Antibody Fv designs against a glutaredoxin domain-containing protein

The target is a glutaredoxin domain-containing protein from Bacilli, possibly a single domain of it. Its site combines a helical face rich in lysine and arginine with neighbouring strands and loops.

Target sequence: MKTHAVLYTKPNCPACKMTTKWFDRLGYPYQNTYYGNADKSNTIDVSAEDKRKREWSQHKVERLKAKYHIQQLPLVKIVDDEGNLIEYWSGFRPNKINQYAN

Starting Fv: VH: QVQLVQSGAEVKKPGASVKVSCKGSGYIFRLNYIHWVRQAPGQRLEWIGEIFPRLRTTKYNQKFKGRVTLTVDISASTAYMELSSLRSEDTAVYYCARDTVITFGPALGIWGQGTLVTVSS VL: DVVMTQSPLSLPVTPGEPASISCRSSQSLLEFDEDPELNWYLQKPGQSPQLLIYGNFNRASGVPDRFSGSGSGTDFTLKISRVEAEDVGVYYCMQNFDEELTFGQGTKVEIK

The predicted pose of the binder on its target:
Amino acid sequence: MKTHAVLYTKPNCPACKMTTKWFDRLGYPYQNTYYGNADKSNTIDVSAEDKRKREWSQHKVERLKAKYHIQQLPLVKIVDDEGNLIEYWSGFRPNKINQYAN
Amino acid sequence: QVQLVQSGAEVKKPGASVKVSCKGSGYIFRLNYIHWVRQAPGQRLEWIGEIFPRLRTTKYNQKFKGRVTLTVDISASTAYMELSSLRSEDTAVYYCARDTVITFGPALGIWGQGTLVTVSS
Amino acid sequence: DVVMTQSPLSLPVTPGEPASISCRSSQSLLEFDEDPELNWYLQKPGQSPQLLIYGNFNRASGVPDRFSGSGSGTDFTLKISRVEAEDVGVYYCMQNFDEELTFGQGTKVEIK
């Protein structure tokens, strides 16, 4: 059965970068929702719209953590072609990635 | 091969309760959200609630909160919806449906065959 | 509560011709980092609903490419580029943007 990863990532997240890099190196297919507006280290809100985007993305990240009972990103979901969740985890887990990407 | 198979039709009196079952097969039951949706005759689809079987966490449509309870039996790969204090307006086909989990928000990709619940005095 | 309003409610069609169904939400479904929280379902006569489109733009597995979604914010459209006889039934939009899921009234598509 073919599977792929569904990732949720944010900026300034070393585990997110390592996770995508590991999937890329192994040629394993994934999709990534990148919450680029959720950067906590970015204090430059040039406009009210920029502030709303940042707060919305931060809110989405917190809802995601609550939904899956995780503390940090990345969230990695392994999904088959029929949309079945096979496994999920958070953080950089190279032993888990290797299990699916071989 | 992924299937959701529901229990049979029910006829109830006002004030009674009904418990509908939904057995899943062909996938990892504990990891996949189950939603419940109903459709009164000739009416639109109406979301009742969801349950994540692994954690047994639930969310309910406020319209039904206090009258609906969603549960699971993981060893039997079966979800249950119990609706209490039935009224004639609760006459509907009740569906279980499974989220595809491809997106953050629910996308109901697999549906049970439906269970007709008739509430009549 | 996010109210979903579909038009038309009844849509007679001729096989081989295009069709469009409109869905409007009472609140913006605008997202910044992902697709809009909008799905389309088809309920064929006597059947359970089936997912056609999720995230406004994405066809579910097995759905023909004659089906496509478009729009953003409050205004969404399902298009059928060339209607087939098997496309008859009731089409529902659904939002999952607000914490509770809500469906439109449905659009009954039938052959003229």
């Amino acid at each position: 059965m073919k599977t792929h990863a569904v990732l949720y990532t944010k900026p300034n997240c070393p585990a997110c970068k390592m996770t995508t890099k590991w999937f890329d190196r192994l040629g394993y297919p994934y999709q990534n929702t990148y919450y680029g507006n959720a950067d906590k280290s970015n204090t430059i809100d040039v406009s009210a719209e920029d502030k709303r985007k940042r707060e919305w993305s931060q809110h989405k990240v917190e809802r995601l953590k609550a939904k899956y009972h995780i503390q940090q990103l990345p969230l990695v979901k392994i999904v088959d072609d029929e949309g079945n969740l096979i496994e999920y985890w958070s953080g950089f887990r190279p032993n888990k990635i290797n299990q699916y990407a071989n | 091969q992924v299937q959701l198979v529901q229990s049979g039709a029910e006829v109830k009196k006002p004030g009674a309760s009904v418990k509908v079952s939904c057995k899943g097969s062909g996938y990892i039951f504990r990891l996949n959200y189950i939603h419940w949706v109903r459709q009164a005759p000739g009416q639109r689809l109406e979301w009742i609630g969801e349950i994540f079987p692994r954690l047994r966490t639930t969310k309910y449509n406020q319209k039904f909160k206090g009258r609906v309870t969603l549960t699971v039996d993981i060893s039997a790969s079966t979800a249950y919806m119990e609706l209490s204090s039935l009224r004639s307006e609760d006459t509907a086909v009740y569906y279980c449906a499974r989220d595809t989990v491809i997106t953050f928000g629910p996308a109901l990709g697999i549906w049970g065959q439906g269970t007709l619940v008739t509430v009549s005095s | 509560d996010v109210v979903m309003t579909q038009s038309p409610l009844s849509l007679p069609v001729t096989p081989g011709e295009p069709a469009s169904i409109s869905c409007r939400s009472s609140q913006s479904l605008l997202e910044f980092d992902e697709d809009p929280e909008l799905n389309w379902y088809l309920q064929k006569p006597g059947q359970s609903p089936q997912l056609l489109i999720y995230g406004n733009f994405n066809r579910a597995s097995g759905v023909p490419d004659r089906f496509s979604g478009s729009g953003s914010g409050t205004d969404f459209t399902l298009k059928i580029s060339r209607v087939e006889a098997e496309d008859v039934g009731v089409y529902y939009c659904m939002q999952n943007f607000d914490e509770e899921l809500t469906f439109g009234q449905g659009t009954k598509v039938e052959i003229k």

Numbering is sequential along each chain shown. The prefixes H: and L: mark the antibody's heavy and light chains, and unprefixed residues belong to the target. Initially, the light chain meets helical residues W56, K60 and R63 and the Y35 to N37 loop, while the heavy chain covers L64, K67 and the stretch from G83 to Y88.

All structures and outcomes here are predictions from a structural model, plausible but untested by experiment. Each design is made from, and compared with, the best so far, called the incumbent.

1. H:Y33H changes a CDR-H1 tyrosine that lies against K67 and hydrogen bonds to its backbone, while L:F32Y changes a CDR-L1 ring resting on K53 and W56. The pair is predicted to stabilize the complex and becomes the incumbent. H:H33 keeps the K67 contact without the hydrogen bond, L:Y32 keeps both partners, and H:R54 now leans on Y88. A more polar ring may suit the surroundings of K53, though neither mutation is tested alone.

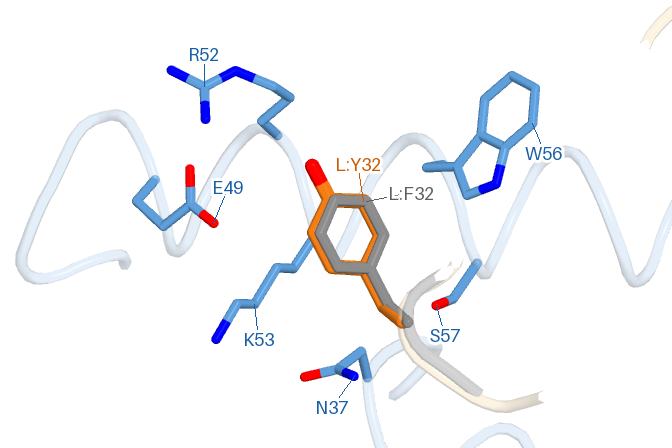
L:F32Y near K53 and W56, with the old side chain gray, the new one orange and target residues blue. Only one of the repeated predictions is pictured each time, with dashes for its possible hydrogen bonds; only those that persist from model to model count as bonds in the text.

2. H:H33R replaces the histidine against K67, and H:R98H replaces a CDR-H3 arginine that hydrogen bonds to N84 and the G83 backbone. By the model, this design is far less likely to bind, and the incumbent stays. No reliable pose emerges. Arginine could be repelled by K67, and histidine may be too short to reach the G83 loop.

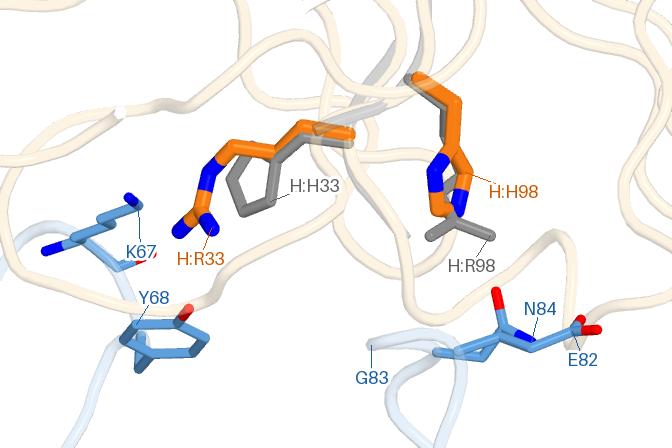
H:H33R and H:R98H laid onto the earlier pose, with K67, G83 and N84.

3. H:T57Y alters a CDR-H2 threonine touching H69. H:V101I alters a CDR-H3 valine that sits against V79 and L85 and bonds through its backbone to K77. Together they are predicted to be severely damaging, so neither is kept. The model cannot place this antibody with confidence. Both side chains grow, and crowding at either position is a possible cause.

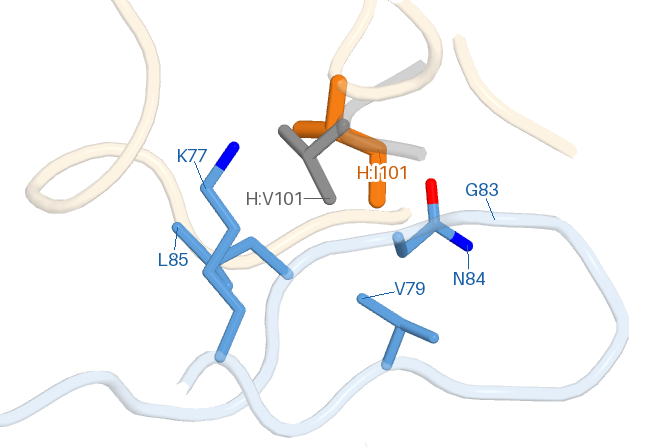
H:V101I with K77, V79 and L85.

4. L:F97Y adds a hydroxyl to a CDR-L3 phenylalanine whose ring meets W56 and whose backbone hydrogen bonds to R63. The mutation is predicted to diminish binding and is dropped. Tyrosine still meets W56, but the R63 bond is gone. Accommodating the hydroxyl, which finds no target partner, may shift the loop.

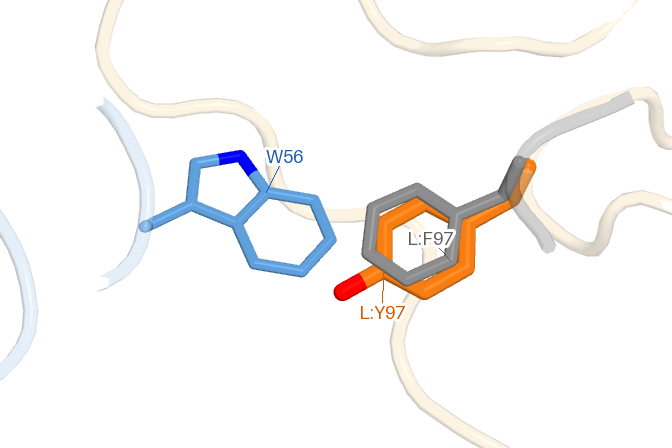
L:F97Y beside W56.

5. L:D33N neutralizes a CDR-L1 aspartate that rests on Y35 and hydrogen bonds to N37 and S57. Strong destabilization is predicted, leaving the incumbent in place. There is no dependable pose to inspect. Since the size hardly changes, the likely cause is the lost charge or the exchange of an oxygen that accepts hydrogen bonds for an amide nitrogen that donates them.

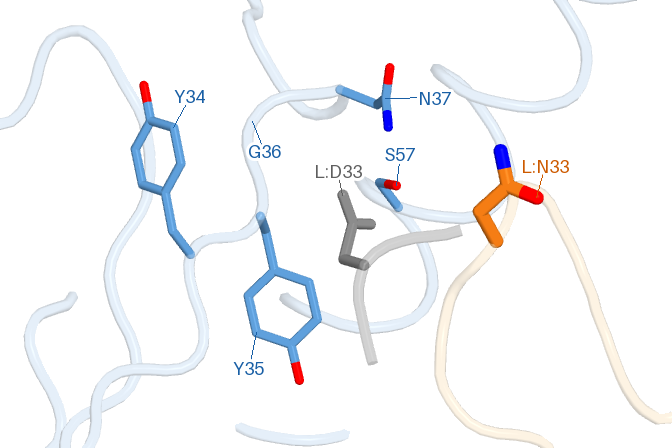
L:D33N laid onto the earlier pose, with Y35, N37 and S57.

6. L:D33L puts leucine at the same contact with Y35, N37 and S57, while L:E99Q neutralizes a CDR-L3 glutamate salt-bridged to R63. The combination is predicted to diminish binding sharply and is discarded. Its placement on the target is uncertain. Leucine cannot make the aspartate's side-chain hydrogen bonds, and glutamine cannot form a salt bridge, so either loss could contribute.

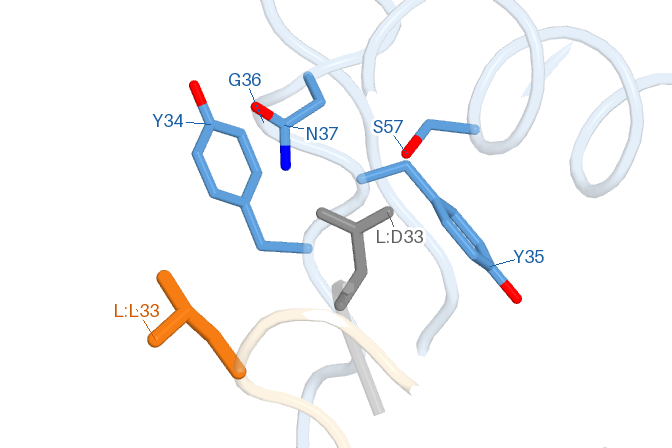
L:D33L laid onto the earlier pose, with Y35, N37 and S57.

7. L:L30P replaces a CDR-L1 leucine that only grazes W56. Proline is predicted to be advantageous, and this design becomes the incumbent. Its ring settles against W56, L:E34 gains a hydrogen bond to Y35, L:D33 packs against N37, and H:F104 reaches Y8. In exchange, L:E31 loses its bonds to W56 and K60, and L:F97 its bond to R63. Proline's restricted backbone may hold the loop in a shape that fits better overall.

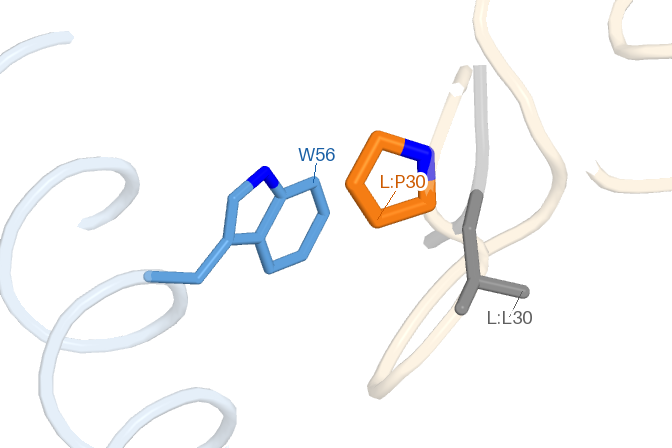
L:L30P beside W56.

8. H:N32H changes a CDR-H1 asparagine in faint contact with L85. H:F104Q changes a CDR-H3 phenylalanine lodged among Y8, K60, R63, L64 and K67, with backbone bonds to Y8 and K67. These mutations are predicted to boost binding, and both carry forward. H:H32 lies against N84 and L85 and hydrogen bonds to the L85 backbone. H:Q104 gives up Y8 and R63 but keeps the L64 contact and K67 bond, adding hydrogen bonds to Y35 and to the side chain and backbone of K60. Elsewhere H:L55 gains Y68 and L:D33 bonds to the G36 backbone, although H:D99 loses its K67 salt bridge and H:K59 approaches the like charge of R63. The added polar bonds plausibly outweigh these costs, but each mutation's share is unknown.

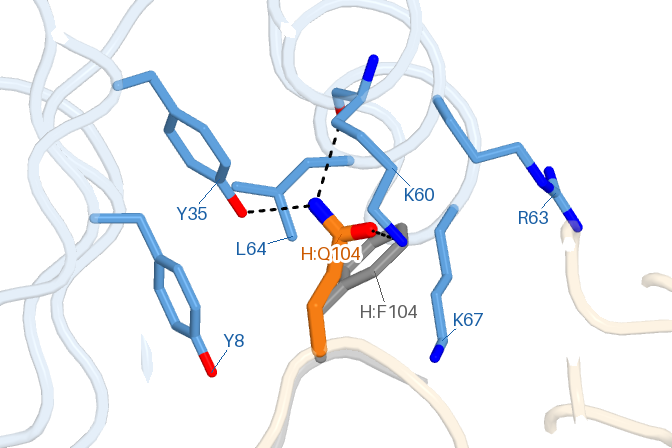
H:F104Q among Y8, Y35, K60, R63, L64 and K67.

9. H:Q104G removes the side chain linking Y35, K60 and L64, and L:D35I replaces a CDR-L1 aspartate with no lasting target contact. The model makes this design much less likely to bind, so the incumbent stands. Glycine merely brushes Y8 and T33, and isoleucine finds no steady partner. The backbone bonds from H:V101 to K77 and H:I102 to Q31 also disappear. This suggests a loosened CDR-H3, though an indirect effect of L:D35I cannot be excluded.

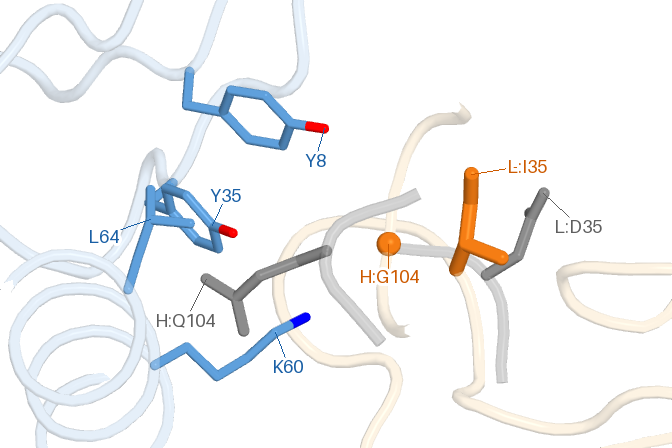
H:Q104G and L:D35I, with Y8, Y35, K60 and L64.

10. L:E99D shortens the glutamate that now forms salt bridges with R63 and K67. The change is predicted to be tolerated, with no clear gain, and is not adopted. Aspartate keeps both bridges, while H:Q104 trades a K60 hydrogen bond for bonds to Y8 and R63. The long, flexible basic side chains can probably adjust to either acid.

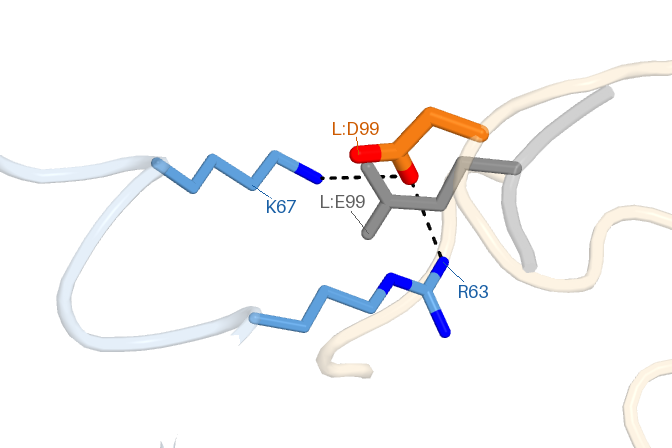
L:E99D with R63 and K67.

11. H:L31D puts a charge in place of a CDR-H1 leucine nestled against L85, I86 and Y88. H:H32F replaces the histidine that touches N84 and bonds to the L85 backbone. The pair is predicted to destabilize the complex greatly and is set aside. No trustworthy pose results. Burying aspartate against a hydrophobic patch is probably costly, and a phenylalanine ring lacks histidine's hydrogen-bonding nitrogens, but the effects cannot be separated.

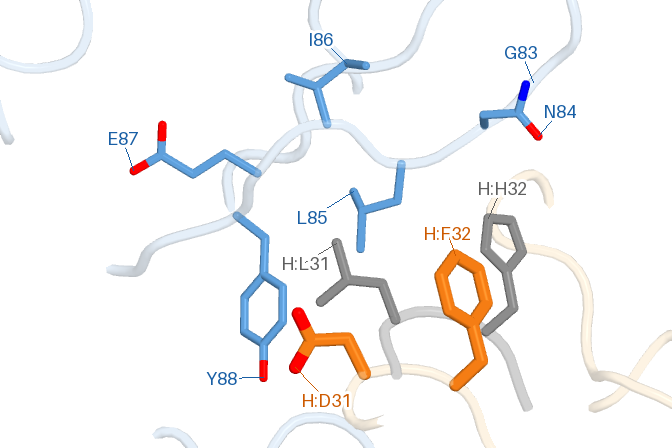
H:L31D and H:H32F, with N84, L85, I86 and Y88.

12. L:D33G strips the side chain from the aspartate that now contacts Y35 and hydrogen bonds to G36, N37 and S57. This is predicted to be damaging, and aspartate stays. Glycine makes no steady contact, and H:Q104 loses its Y35 bond, although the H:D99 salt bridge to K67 returns. Losing the carboxylate's bonds would fit every substitution tried here. Glycine may cost less than asparagine because it leaves no mismatched group behind, but the two are tested on different incumbents.

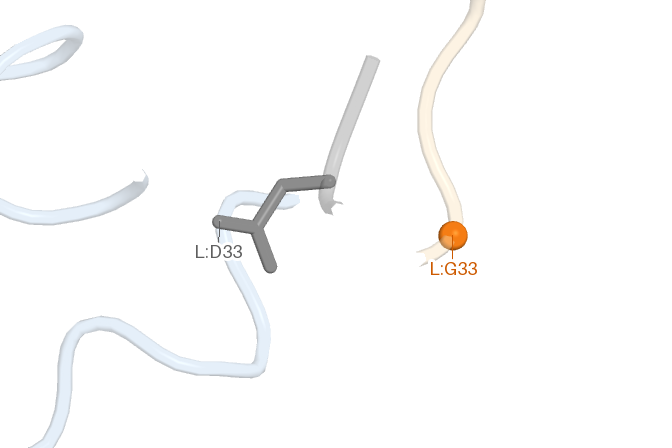
L:D33G, with the old binder laid onto the new pose and no target residue close enough to draw.

13. L:E99D again shortens the acid facing R63 and K67, now alongside L:L101D, at a CDR-L3 position without a persistent target contact. Predicted binding is essentially unchanged, and the incumbent remains. L:D99 bridges only to R63, and L:D101 finds no partner. L:D98 loses a hydrogen bond to H59 while L:Y32 gains one to E49. Extra negative charge seems to offer little when it reaches no basic residue.

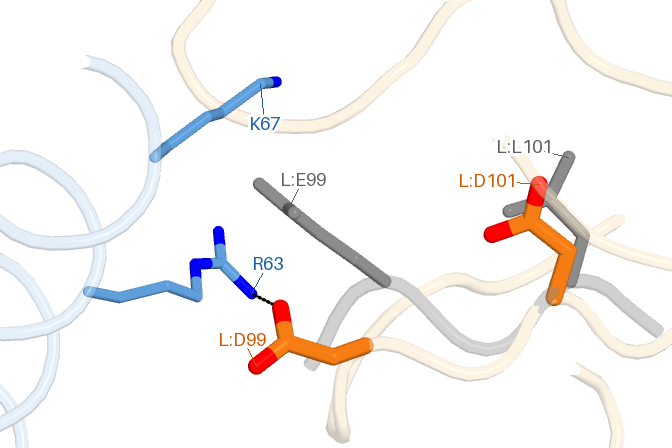
L:E99D and L:L101D, with R63 and K67.

14. H:R54V replaces a CDR-H2 arginine that lies against Y88 and hydrogen bonds to it, and L:E99D shortens the partner of R63 and K67. The model predicts that the pair is tolerated, without displacing the incumbent. Valine scarcely reaches Y88, while aspartate holds both salt bridges. As L:E99D alone is also neutral, the arginine's contact with Y88 appears dispensable.

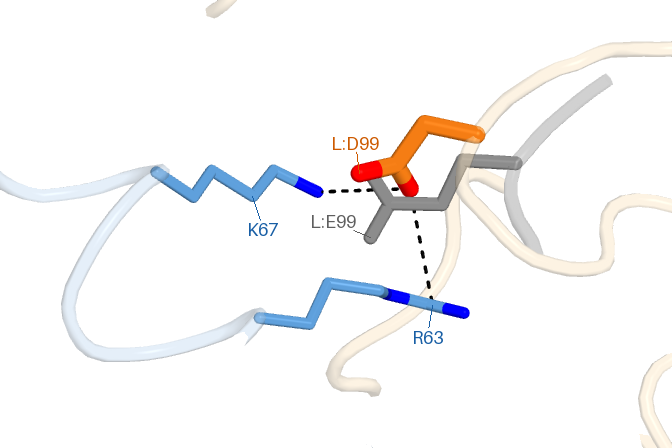
L:E99D beside R63 and K67.

15. H:I28L swaps the CDR-H1 isoleucine resting on I86 for its isomer. The predicted effect is neutral, so the incumbent is retained. Leucine keeps the I86 contact, and L:Y32 gains a hydrogen bond to E49. This hydrophobic contact seems indifferent to where the side chain branches.

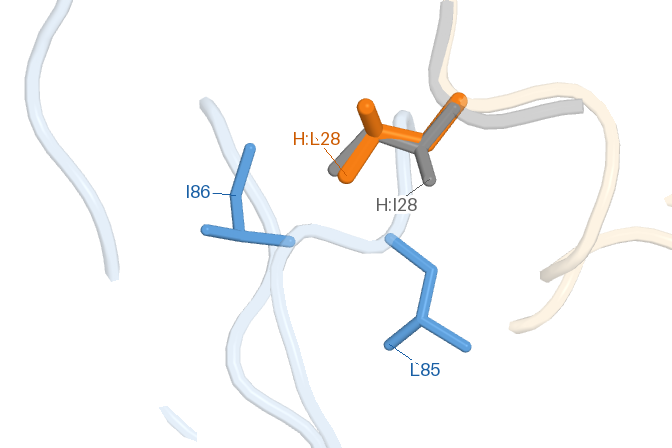
H:I28L with L85 and I86.

The best overall is design 8, which carries H:N32H, H:Y33H, H:F104Q, L:L30P and L:F32Y. By the model it is far more likely to bind than the starting Fv, and its interface is predicted with confidence.

Final Fv: VH: QVQLVQSGAEVKKPGASVKVSCKGSGYIFRLHHIHWVRQAPGQRLEWIGEIFPRLRTTKYNQKFKGRVTLTVDISASTAYMELSSLRSEDTAVYYCARDTVITQGPALGIWGQGTLVTVSS VL: DVVMTQSPLSLPVTPGEPASISCRSSQSLPEYDEDPELNWYLQKPGQSPQLLIYGNFNRASGVPDRFSGSGSGTDFTLKISRVEAEDVGVYYCMQNFDEELTFGQGTKVEIK

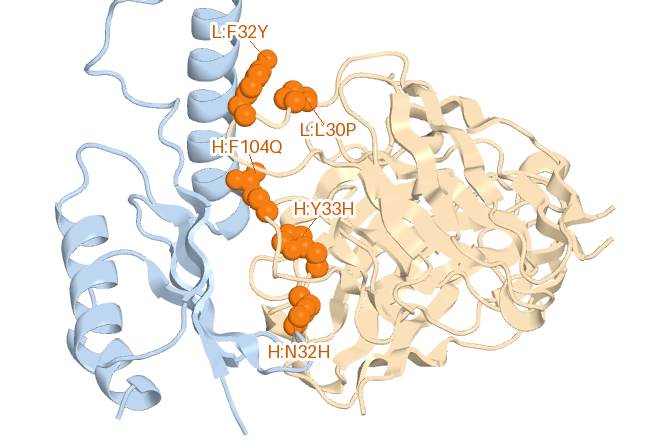
The whole final complex, with the target pale blue, the binder pale orange and side chains that differ from the start as orange spheres.

On the light chain, the predictions most clearly favor aspartate at L:33, hydrogen bonded to G36, N37 and S57. Around W56 they favor proline at L:30 and phenylalanine over tyrosine at L:97, accompanied by an aromatic ring at L:32. Acids meet the basic helical face, with L:E34 and L:E37 at K60 and either glutamate or aspartate at L:99 for R63 and K67.

On the heavy chain, the favored arrangement has glutamine at H:104 linking Y35 and K60, and histidines at H:32 and H:33 against L85 and K67, though each arrives in a paired change. H:L31 and H:V101 cover the hydrophobic surface around L85, H:R98 bonds to N84, and the CDR-H3 backbone bonds to Q31 and K77. H:28 and H:54 show some latitude.

The predictions argue against replacing L:D33. Less certainly, because the evidence comes from paired mutations, they also argue against charge at H:31, phenylalanine at H:32, arginine at H:33, histidine at H:98, extra bulk at H:57 or H:101, glycine at H:104 and a neutral residue at L:99.